# Mutating a nanobody against a VapC family toxin

The target is a VapC family toxin from a type II toxin-antitoxin system of Geminicoccus.

Target sequence: MVVDASVAIGAFMPDEPPRARILLSEAAAAGPLYAPAYWSAEVASGFLAAERRLRFTSAHMSAAFASLNELNVNIDMNTPMIAFGPLVHLARQHRLSVYDAGYLELAMRLTVPLLTFDRALARAADAQGVHVPLQ

Starting nanobody, numbered sequentially along the chain: QVQLQESGGGLVQAGGSLRLSCVASGRTAGLGQFVWFRQAPGKERKFVAAIYRRGTLYAESVKGRFTISRDNAKNTVHLQMNSLKPEDTAVYYCHSVETESLEEYWGKGTQVTVSS

In silico complex, binder last:
């Protein structure tokens, strides 16, 4: 299953309901997790933004990084060549950021579901036949 | 350990057609997508078309003229190129990523030349 940054960030927000944590835990139990190479930078950026807004402490961040490492997310290292070809065209077709298109392209290429809270990305995934298991 | 081999390039008059093939050999069961790129002399390599298990993508410049298809039984991808223009002149490369290893593979390319 491909995991976007929004789900990973939400799983560790202490002031949010446990929905993202439950979904991420269930996805990890069901099989391998995948993400594009920039996923880690997006997640770290989201945690840092939350810390700066006093929603997230440095202790929360350390615990979150340890937990994410234990998930053993498989990182796709082929993003640069895919970024200049299919990603730009997929992003244009669905009016997505190139970063969001990267999650969708990876799910299409691996033929696996996509875990996301982003409604625009979920609509694009549905149009491409990629299952989004958020209900 | 995947090898990709393109064929079907050549010289054709503007308005003509060519059909490119890319044959995959080796550990091909995990090839979840194929991409055609092209590179004109002195230019960057550019996206042409991609095929996934469900769906295809096309560069705007080729949409309606080119059709990508795959024959999974033969591990072969085709690019049907109709209404060719001189701007389509390039070396065409086949590309894929093996899903288990996440390793990328490239063919050596096939030359397409469209004369006016």
């Amino acid at each position: 299953m491909v995991v976007d940054a929004s789900v990973a960030i939400g799983a560790f927000m202490p002031d949010e309901p446990p929905r993202a944590r439950i979904l991420l835990s269930e996805a990890a139990a069901a099989g391998p997790l995948y993400a594009p190479a920039y996923w880690s930078a997006e997640v770290a950026s989201g945690f840092l933004a939350a810390e700066r807004r006093l929603r997230f402490t440095s202790a929360h961040m350390s615990a979150a990084f340890a937990s994410l490492n234990e998930l053993n997310v498989n990182i796709d290292m082929n993003t640069p060549m895919i970024a200049f070809g299919p990603l730009v065209h997929l992003a244009r077709q669905h009016r997505l950021s190139v970063y969001d298109a990267g999650y969708l392209e990876l799910a299409m290429r691996l033929t696996v579901p996509l875990l996301t809270f982003d409604r625009a990305l979920a609509r694009a995934a549905d149009a491409q036949g990629v299952h989004v298991p958020l209900q | 350990q995947v090898q990709l081999q393109e064929s079907g390039g050549g010289l054709v008059q503007a308005g003509g057609s060519l059909r490119l093939s890319c044959v995959a050999s080796g550990r091909t069961a995990g090839l979840g997508q194929f991409v055609w790129f092209r590179q004109a002399p002195g230019k960057e390599r550019k996206f042409v078309a991609a095929i996934y298990r469900r769906g295809t993508l096309y560069a705007e410049s080729v949409k309606g003229r080119f059709t990508i298809s795959r024959d999974n039984a033969k591990n072969t991808v085709h690019l049907q190129m109709n209404s060719l223009k001189p701007e389509d002149t390039a070396v065409y490369y086949c590309h894929s990523v093996e899903t288990e290893s996440l390793e990328e593979y490239w063919g050596k390319g096939t030359q397409v030349t469209v004369s006016s």

All structures and effects on binding here are computed rather than measured, with each outcome reflecting how a structure prediction model judges the interface.

## Aspartate in place of Tyr52, leucine in place of Tyr58

What happens when two CDR2 tyrosines go at once? Tyr52 hydrogen-bonds to the target's Glu105 and rests against its Met108 and Arg109, while Tyr58 only grazes the target's His89.

Predicted binding is reduced, and the starting design stays. The candidate cannot be placed reliably on the target. Losing the well-connected Tyr52 is the likelier cause, but the two mutations are not tested separately.

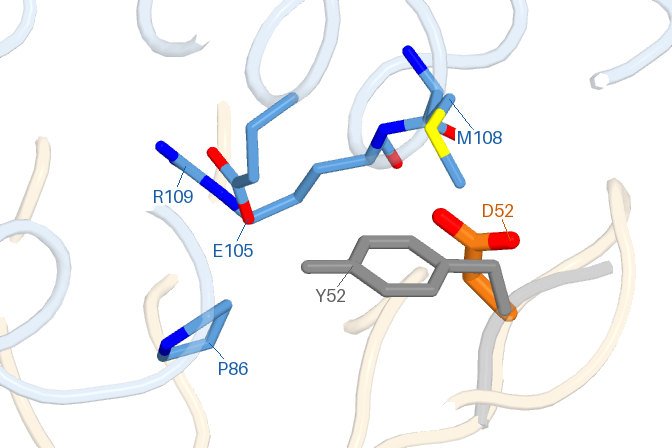
Aspartate in place of Tyr52, laid onto the earlier design's pose, with the old side chain gray, the new one orange and target residues Pro86, Glu105, Met108 and Arg109 blue. These views use one predicted model apiece and draw its polar contacts as dashes; the description keeps to bonds found in a majority of the models.

## Tyrosine in place of Gln33

In CDR1, Gln33 lies against the target's Arg109. How does an aromatic ring fare there?

The modelled interaction gets weaker, so glutamine stays. No dependable binding pose emerges. Tyrosine can stack against arginine, but this site may lack room for the ring.

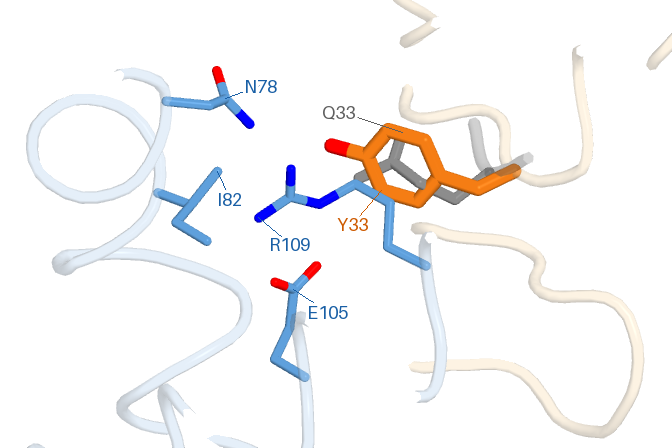
Tyrosine in place of Gln33, with target residues Asn78, Ile82, Glu105 and Arg109.

## Tyrosines in place of Arg53 and Glu104

Arg53 in CDR2 contacts the target's Thr111, and Glu104 in CDR3 brushes the target's Asn78 and Met81. What if both charged residues become tyrosine?

The pair is predicted to impair binding and is dropped. The nanobody's placement becomes uncertain, and either mutation could be responsible.

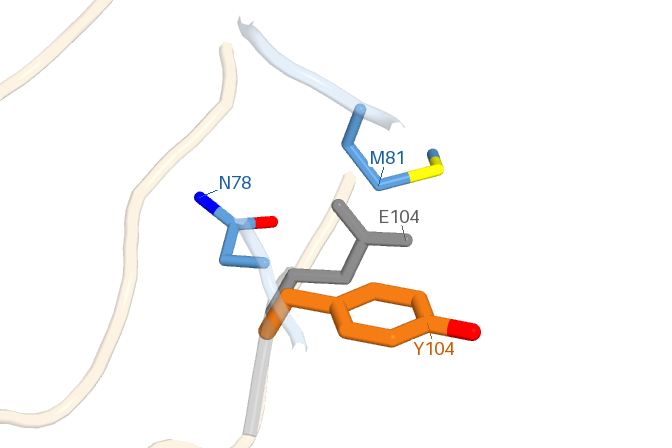
Tyrosine in place of Glu104, with target residues Asn78 and Met81.

## Serine in place of Glu104

What about changing Glu104 alone, putting a small, neutral side chain where it skims the target's Asn78 and Met81?

Predicted affinity increases, making this the best design so far. Ser104 keeps only a faint contact with Asn78, so no new interaction explains the gain. Shedding either the bulk or the charge of glutamate may be what helps.

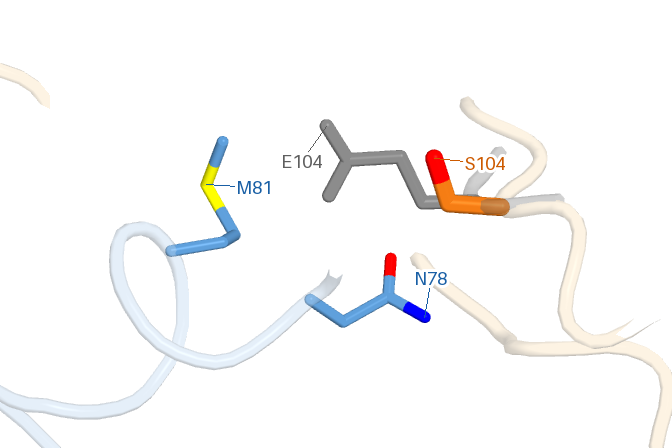
Serine in place of Glu104, with target residues Asn78 and Met81.

## Glutamine in place of Tyr58

The nanobody's Tyr58 only just reaches the target's His89. Does its ring matter?

Predicted binding is essentially unchanged, and the mutation is not kept. Gln58 touches His89 just as lightly, suggesting that the ring contributes little. Elsewhere, the nanobody's Gln33 gains a hydrogen bond to the target's Glu105, with no evident net benefit.

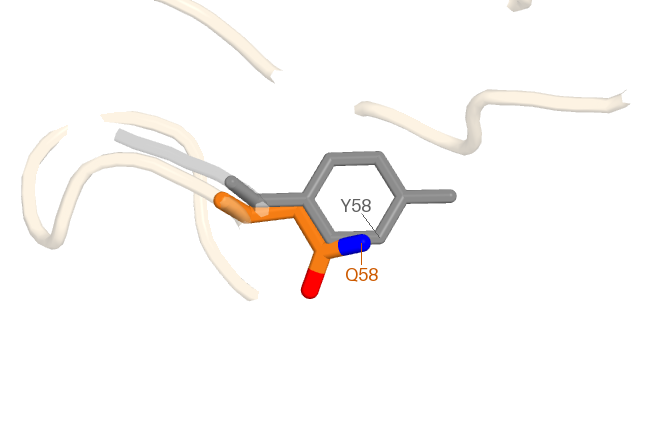
Glutamine in place of Tyr58, with no target residue close enough to be drawn.

## Glutamine in place of Ser104

The nanobody's Ser104 sits at the fringe of the target's Asn78. What does glutamine, as long as the original glutamate but uncharged, do here?

It is expected to reduce affinity, so serine stays. Gln104 regains a glancing contact with the target's Met81 alongside Asn78. Since glutamate and glutamine both trail serine, small size probably matters here, beyond any effect of charge.

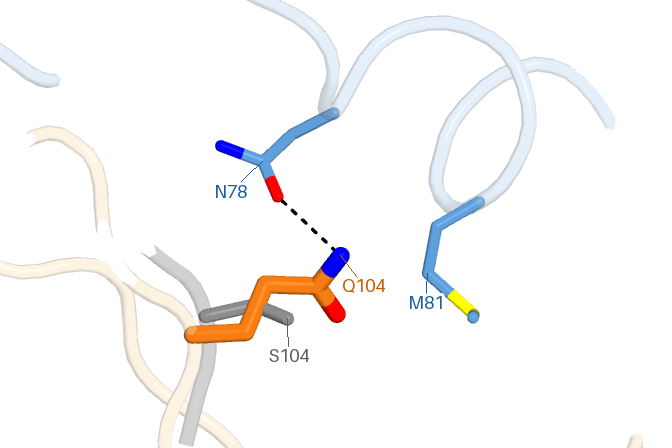
Glutamine in place of Ser104, with target residues Asn78 and Met81.

## Tryptophan in place of Tyr52

The nanobody's Tyr52 nestles against the target's Glu105, Met108 and Arg109, hydrogen-bonding to the glutamate. Does a larger ring suit this spot?

Predicted affinity decreases, and tyrosine is retained. The contacts do not explain why: Trp52 keeps those partners and the hydrogen bond and adds the target's Pro86, while the nanobody's Leu57 picks up the target's His89. More contact need not mean a better fit.

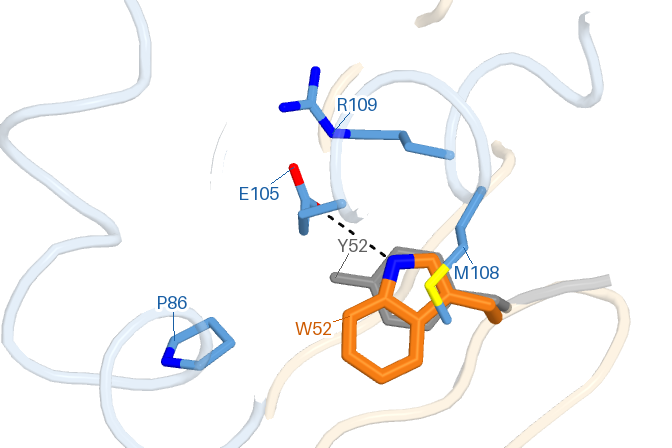
Tryptophan in place of Tyr52, with target residues Pro86, Glu105, Met108 and Arg109.

## Phenylalanine in place of Gly32

Gly32 in CDR1 makes marginal contact with the target's Arg109. What does a large side chain do here?

The modelled interaction stays about the same, and glycine remains. Phe32 still hardly meets Arg109, so the ring probably finds little to engage. The nanobody's Arg53 also loses a hydrogen bond to the target's Thr111.

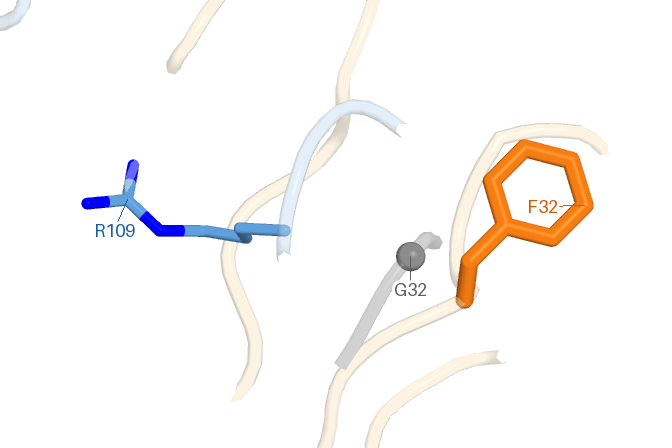
Phenylalanine in place of Gly32, with target residue Arg109.

## Asparagine in place of Val97

Val97 in CDR3 sits against the target's Asn78 and Arg109. Do these polar neighbors prefer a polar partner?

The mutation is predicted to impair binding and is set aside. Asn97 stays against Arg109 and hydrogen-bonds to it, but loses the packing with Asn78. The new bond may not repay that loss and the cost of stripping water from an amide.

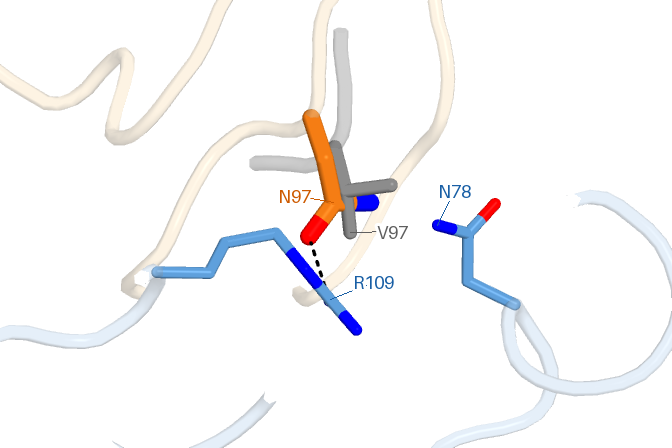
Asparagine in place of Val97, with target residues Asn78 and Arg109.

## Histidine in place of Ala59

In CDR2, Ala59 lightly touches the target's His89. Does a longer reach make a difference?

Predicted binding is about the same, so alanine stays. His59 does settle against His89, but that contact appears to be worth little.

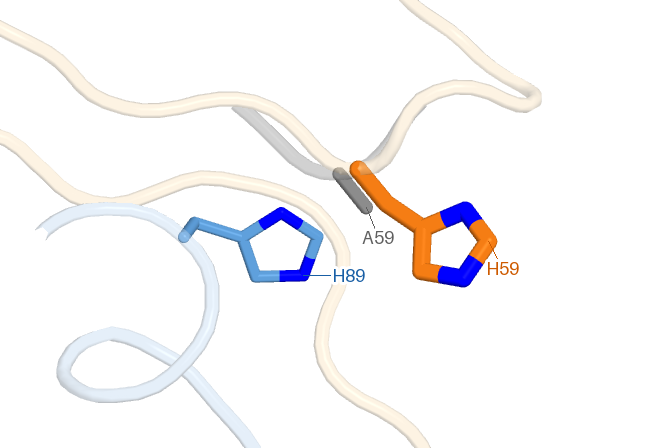
Histidine in place of Ala59, with target residue His89.

## Glycine in place of Ala59

And what if the nanobody's Ala59, just within reach of the target's His89, loses its side chain?

Predicted affinity holds roughly steady, and alanine again remains. Gly59 still grazes His89. With glycine, alanine and histidine faring alike, this position seems tolerant.

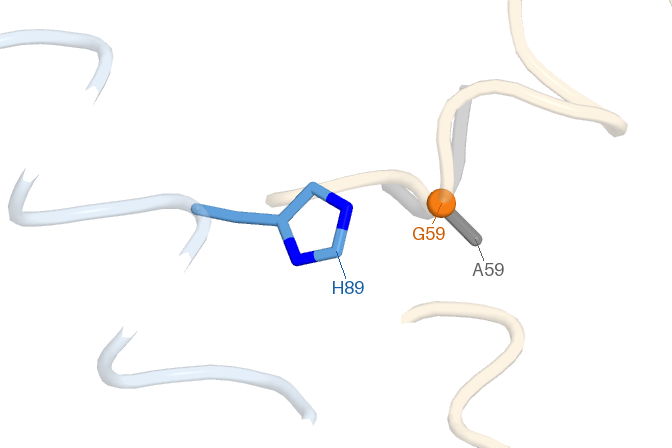
Glycine in place of Ala59, with target residue His89.

## Tyrosine in place of His95

At the base of CDR3, His95 scarcely meets the target's Met81. How does a longer aromatic side chain compare?

The modelled interaction gets stronger, and Tyr95 joins Ser104 in the best design so far. It presses against Met81 and hydrogen-bonds to the target's Asn78, while the nanobody's Gln33 gains a hydrogen bond to the target's Glu105. Tyrosine plausibly suits this mixed patch by offering a ring to the methionine and a hydroxyl to the asparagine.

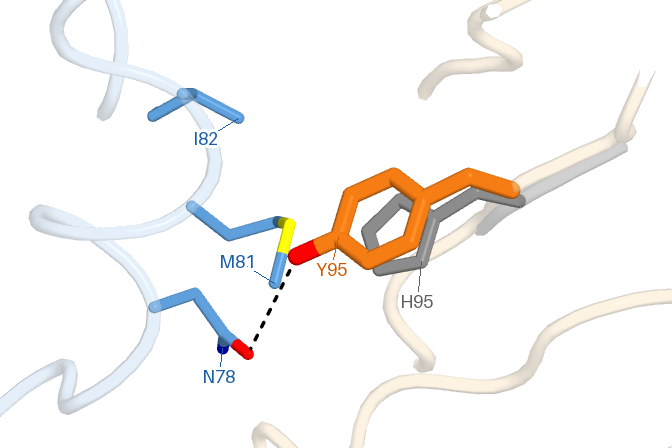
Tyrosine in place of His95, with target residues Asn78, Met81 and Ile82.

## Asparagine in place of Gln33, histidine in place of Tyr95

The nanobody's Gln33 now hydrogen-bonds to the target's Glu105 and leans on Arg109, while its Tyr95 engages the target's Asn78 and Met81. What follows from shortening the first and reverting the second?

Predicted binding is reduced, and neither mutation is kept. Asn33 still contacts Arg109 and His95 contacts Met81, but both hydrogen bonds vanish, probably because the shorter side chains cannot reach. The reversion alone could account for the drop, leaving asparagine's own effect unclear.

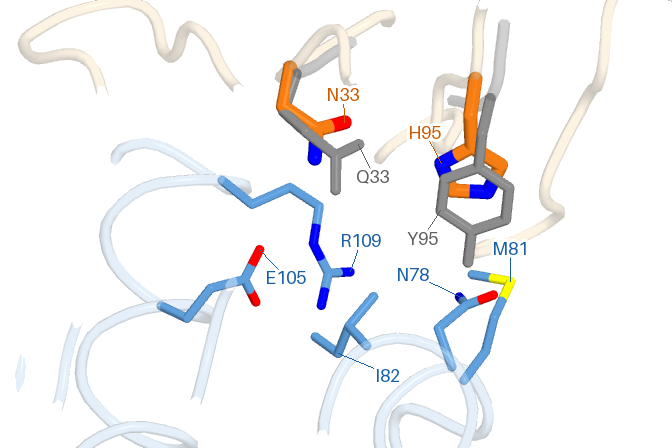
Asparagine in place of Gln33 and histidine in place of Tyr95, with target residues Asn78, Met81, Ile82, Glu105 and Arg109.

## Leucine in place of Ala50

Ala50 in CDR2 has a slight contact with the target's Pro86. Is there space for a bigger hydrophobic residue?

Predicted affinity decreases sharply, and alanine stays. The candidate has no trustworthy pose to inspect. A likely reason is crowding, since the nanobody's Phe47 and Leu57 already lie against Pro86.

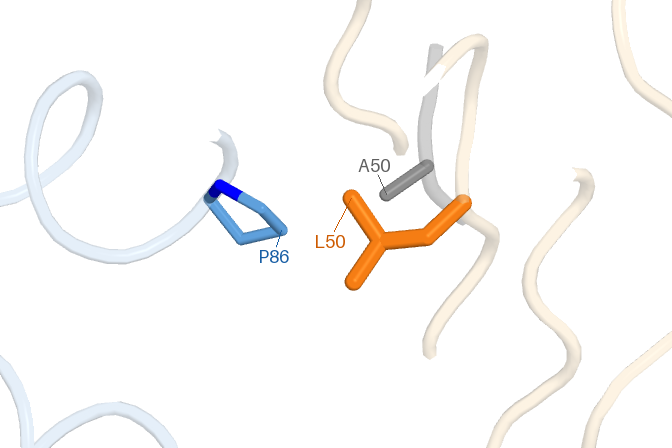
Leucine in place of Ala50, with target residue Pro86.

## Lysine in place of Leu57

Leu57 in CDR2 rests on the target's Pro86 and Leu90. Can lysine's long chain do the same job?

The modelled interaction gets much weaker, so leucine is retained. No reliable arrangement of the complex is found. Both target residues are nonpolar, and burying a charge against them is probably costly.

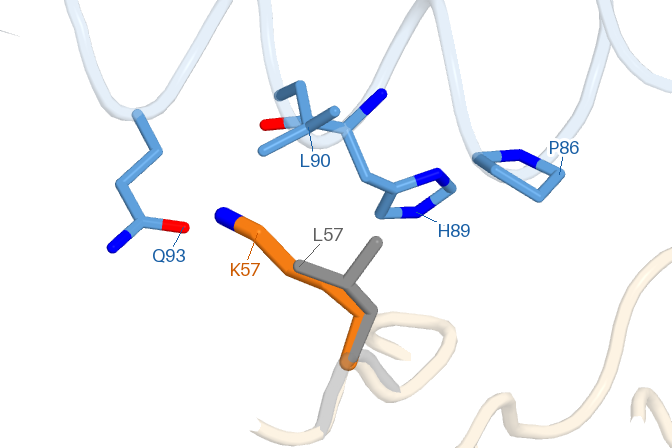
Lysine in place of Leu57, laid onto the earlier design's pose, with target residues Pro86, His89, Leu90 and Gln93.

## Proline in place of Thr99, phenylalanine in place of Leu102

In CDR3, Thr99 contacts the target's Leu110, while Leu102 lies against the target's Asp76 and makes a backbone hydrogen bond to its Asn78. What happens when both take on rings?

The pair is expected to enhance affinity, and both mutations are kept. Pro99 only brushes Leu110. Phe102 preserves the backbone bond and spreads across the target's Tyr34, Asn74, Ile75, Asp76, Leu106 and Leu110. Its ring may fill a partly hydrophobic patch where strands meet a helix, and proline may stiffen the loop, but their contributions cannot be separated.

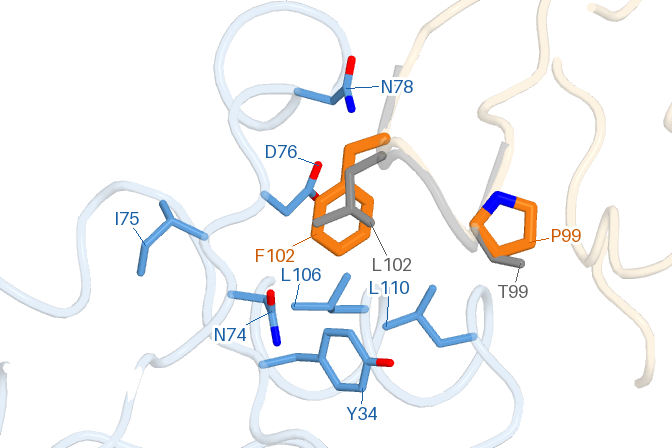
Phenylalanine in place of Leu102 and proline in place of Thr99, with target residues Tyr34, Asn74, Ile75, Asp76, Asn78, Leu106 and Leu110.

## What this target wants from a binder

The best design overall carries Tyr95, Pro99, Phe102 and Ser104, all in CDR3. Its predicted binding is greatly improved over the start, and its interface is modelled with confidence.

Final sequence: QVQLQESGGGLVQAGGSLRLSCVASGRTAGLGQFVWFRQAPGKERKFVAAIYRRGTLYAESVKGRFTISRDNAKNTVHLQMNSLKPEDTAVYYCYSVEPESFESYWGKGTQVTVSS

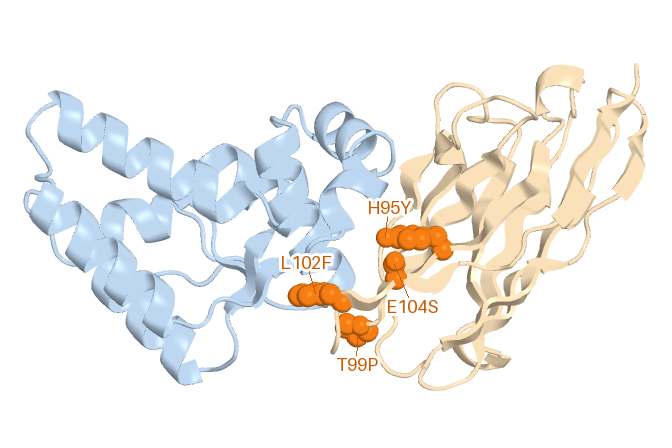
The whole final complex, with the target pale blue, the nanobody pale orange and the side chains that differ from the start as orange spheres.

The predictions favor aromatic residues at particular nanobody positions: Tyr52 against the target's Glu105, Met108 and Arg109, Tyr95 against its Asn78 and Met81, and Phe102, tested only with Pro99, on the patch around its Tyr34, Ile75 and Leu106. Hydrogen bonds from the nanobody's Gln33 and Arg53 reach the target's Glu105 and Thr111, respectively.

They also favor nonpolar packing, with the nanobody's Leu57 on the target's Pro86 and Leu90, and its Val97 against the target's Asn78 and Arg109. Two framework residues, never varied, add to this: Phe47 covers the target's Gly85, Pro86 and His89, and Trp106 meets its Met81. Small side chains fare best at nanobody positions 50 and 104, while the mutations tried singly at 32, 58 and 59 make little difference.

Above all, the predictions argue against extra bulk at nanobody position 50 and a charged lysine at 57. They also disfavor tyrosine at 33, tryptophan at 52, asparagine at 97 and long side chains at 104, even where these bring a new contact.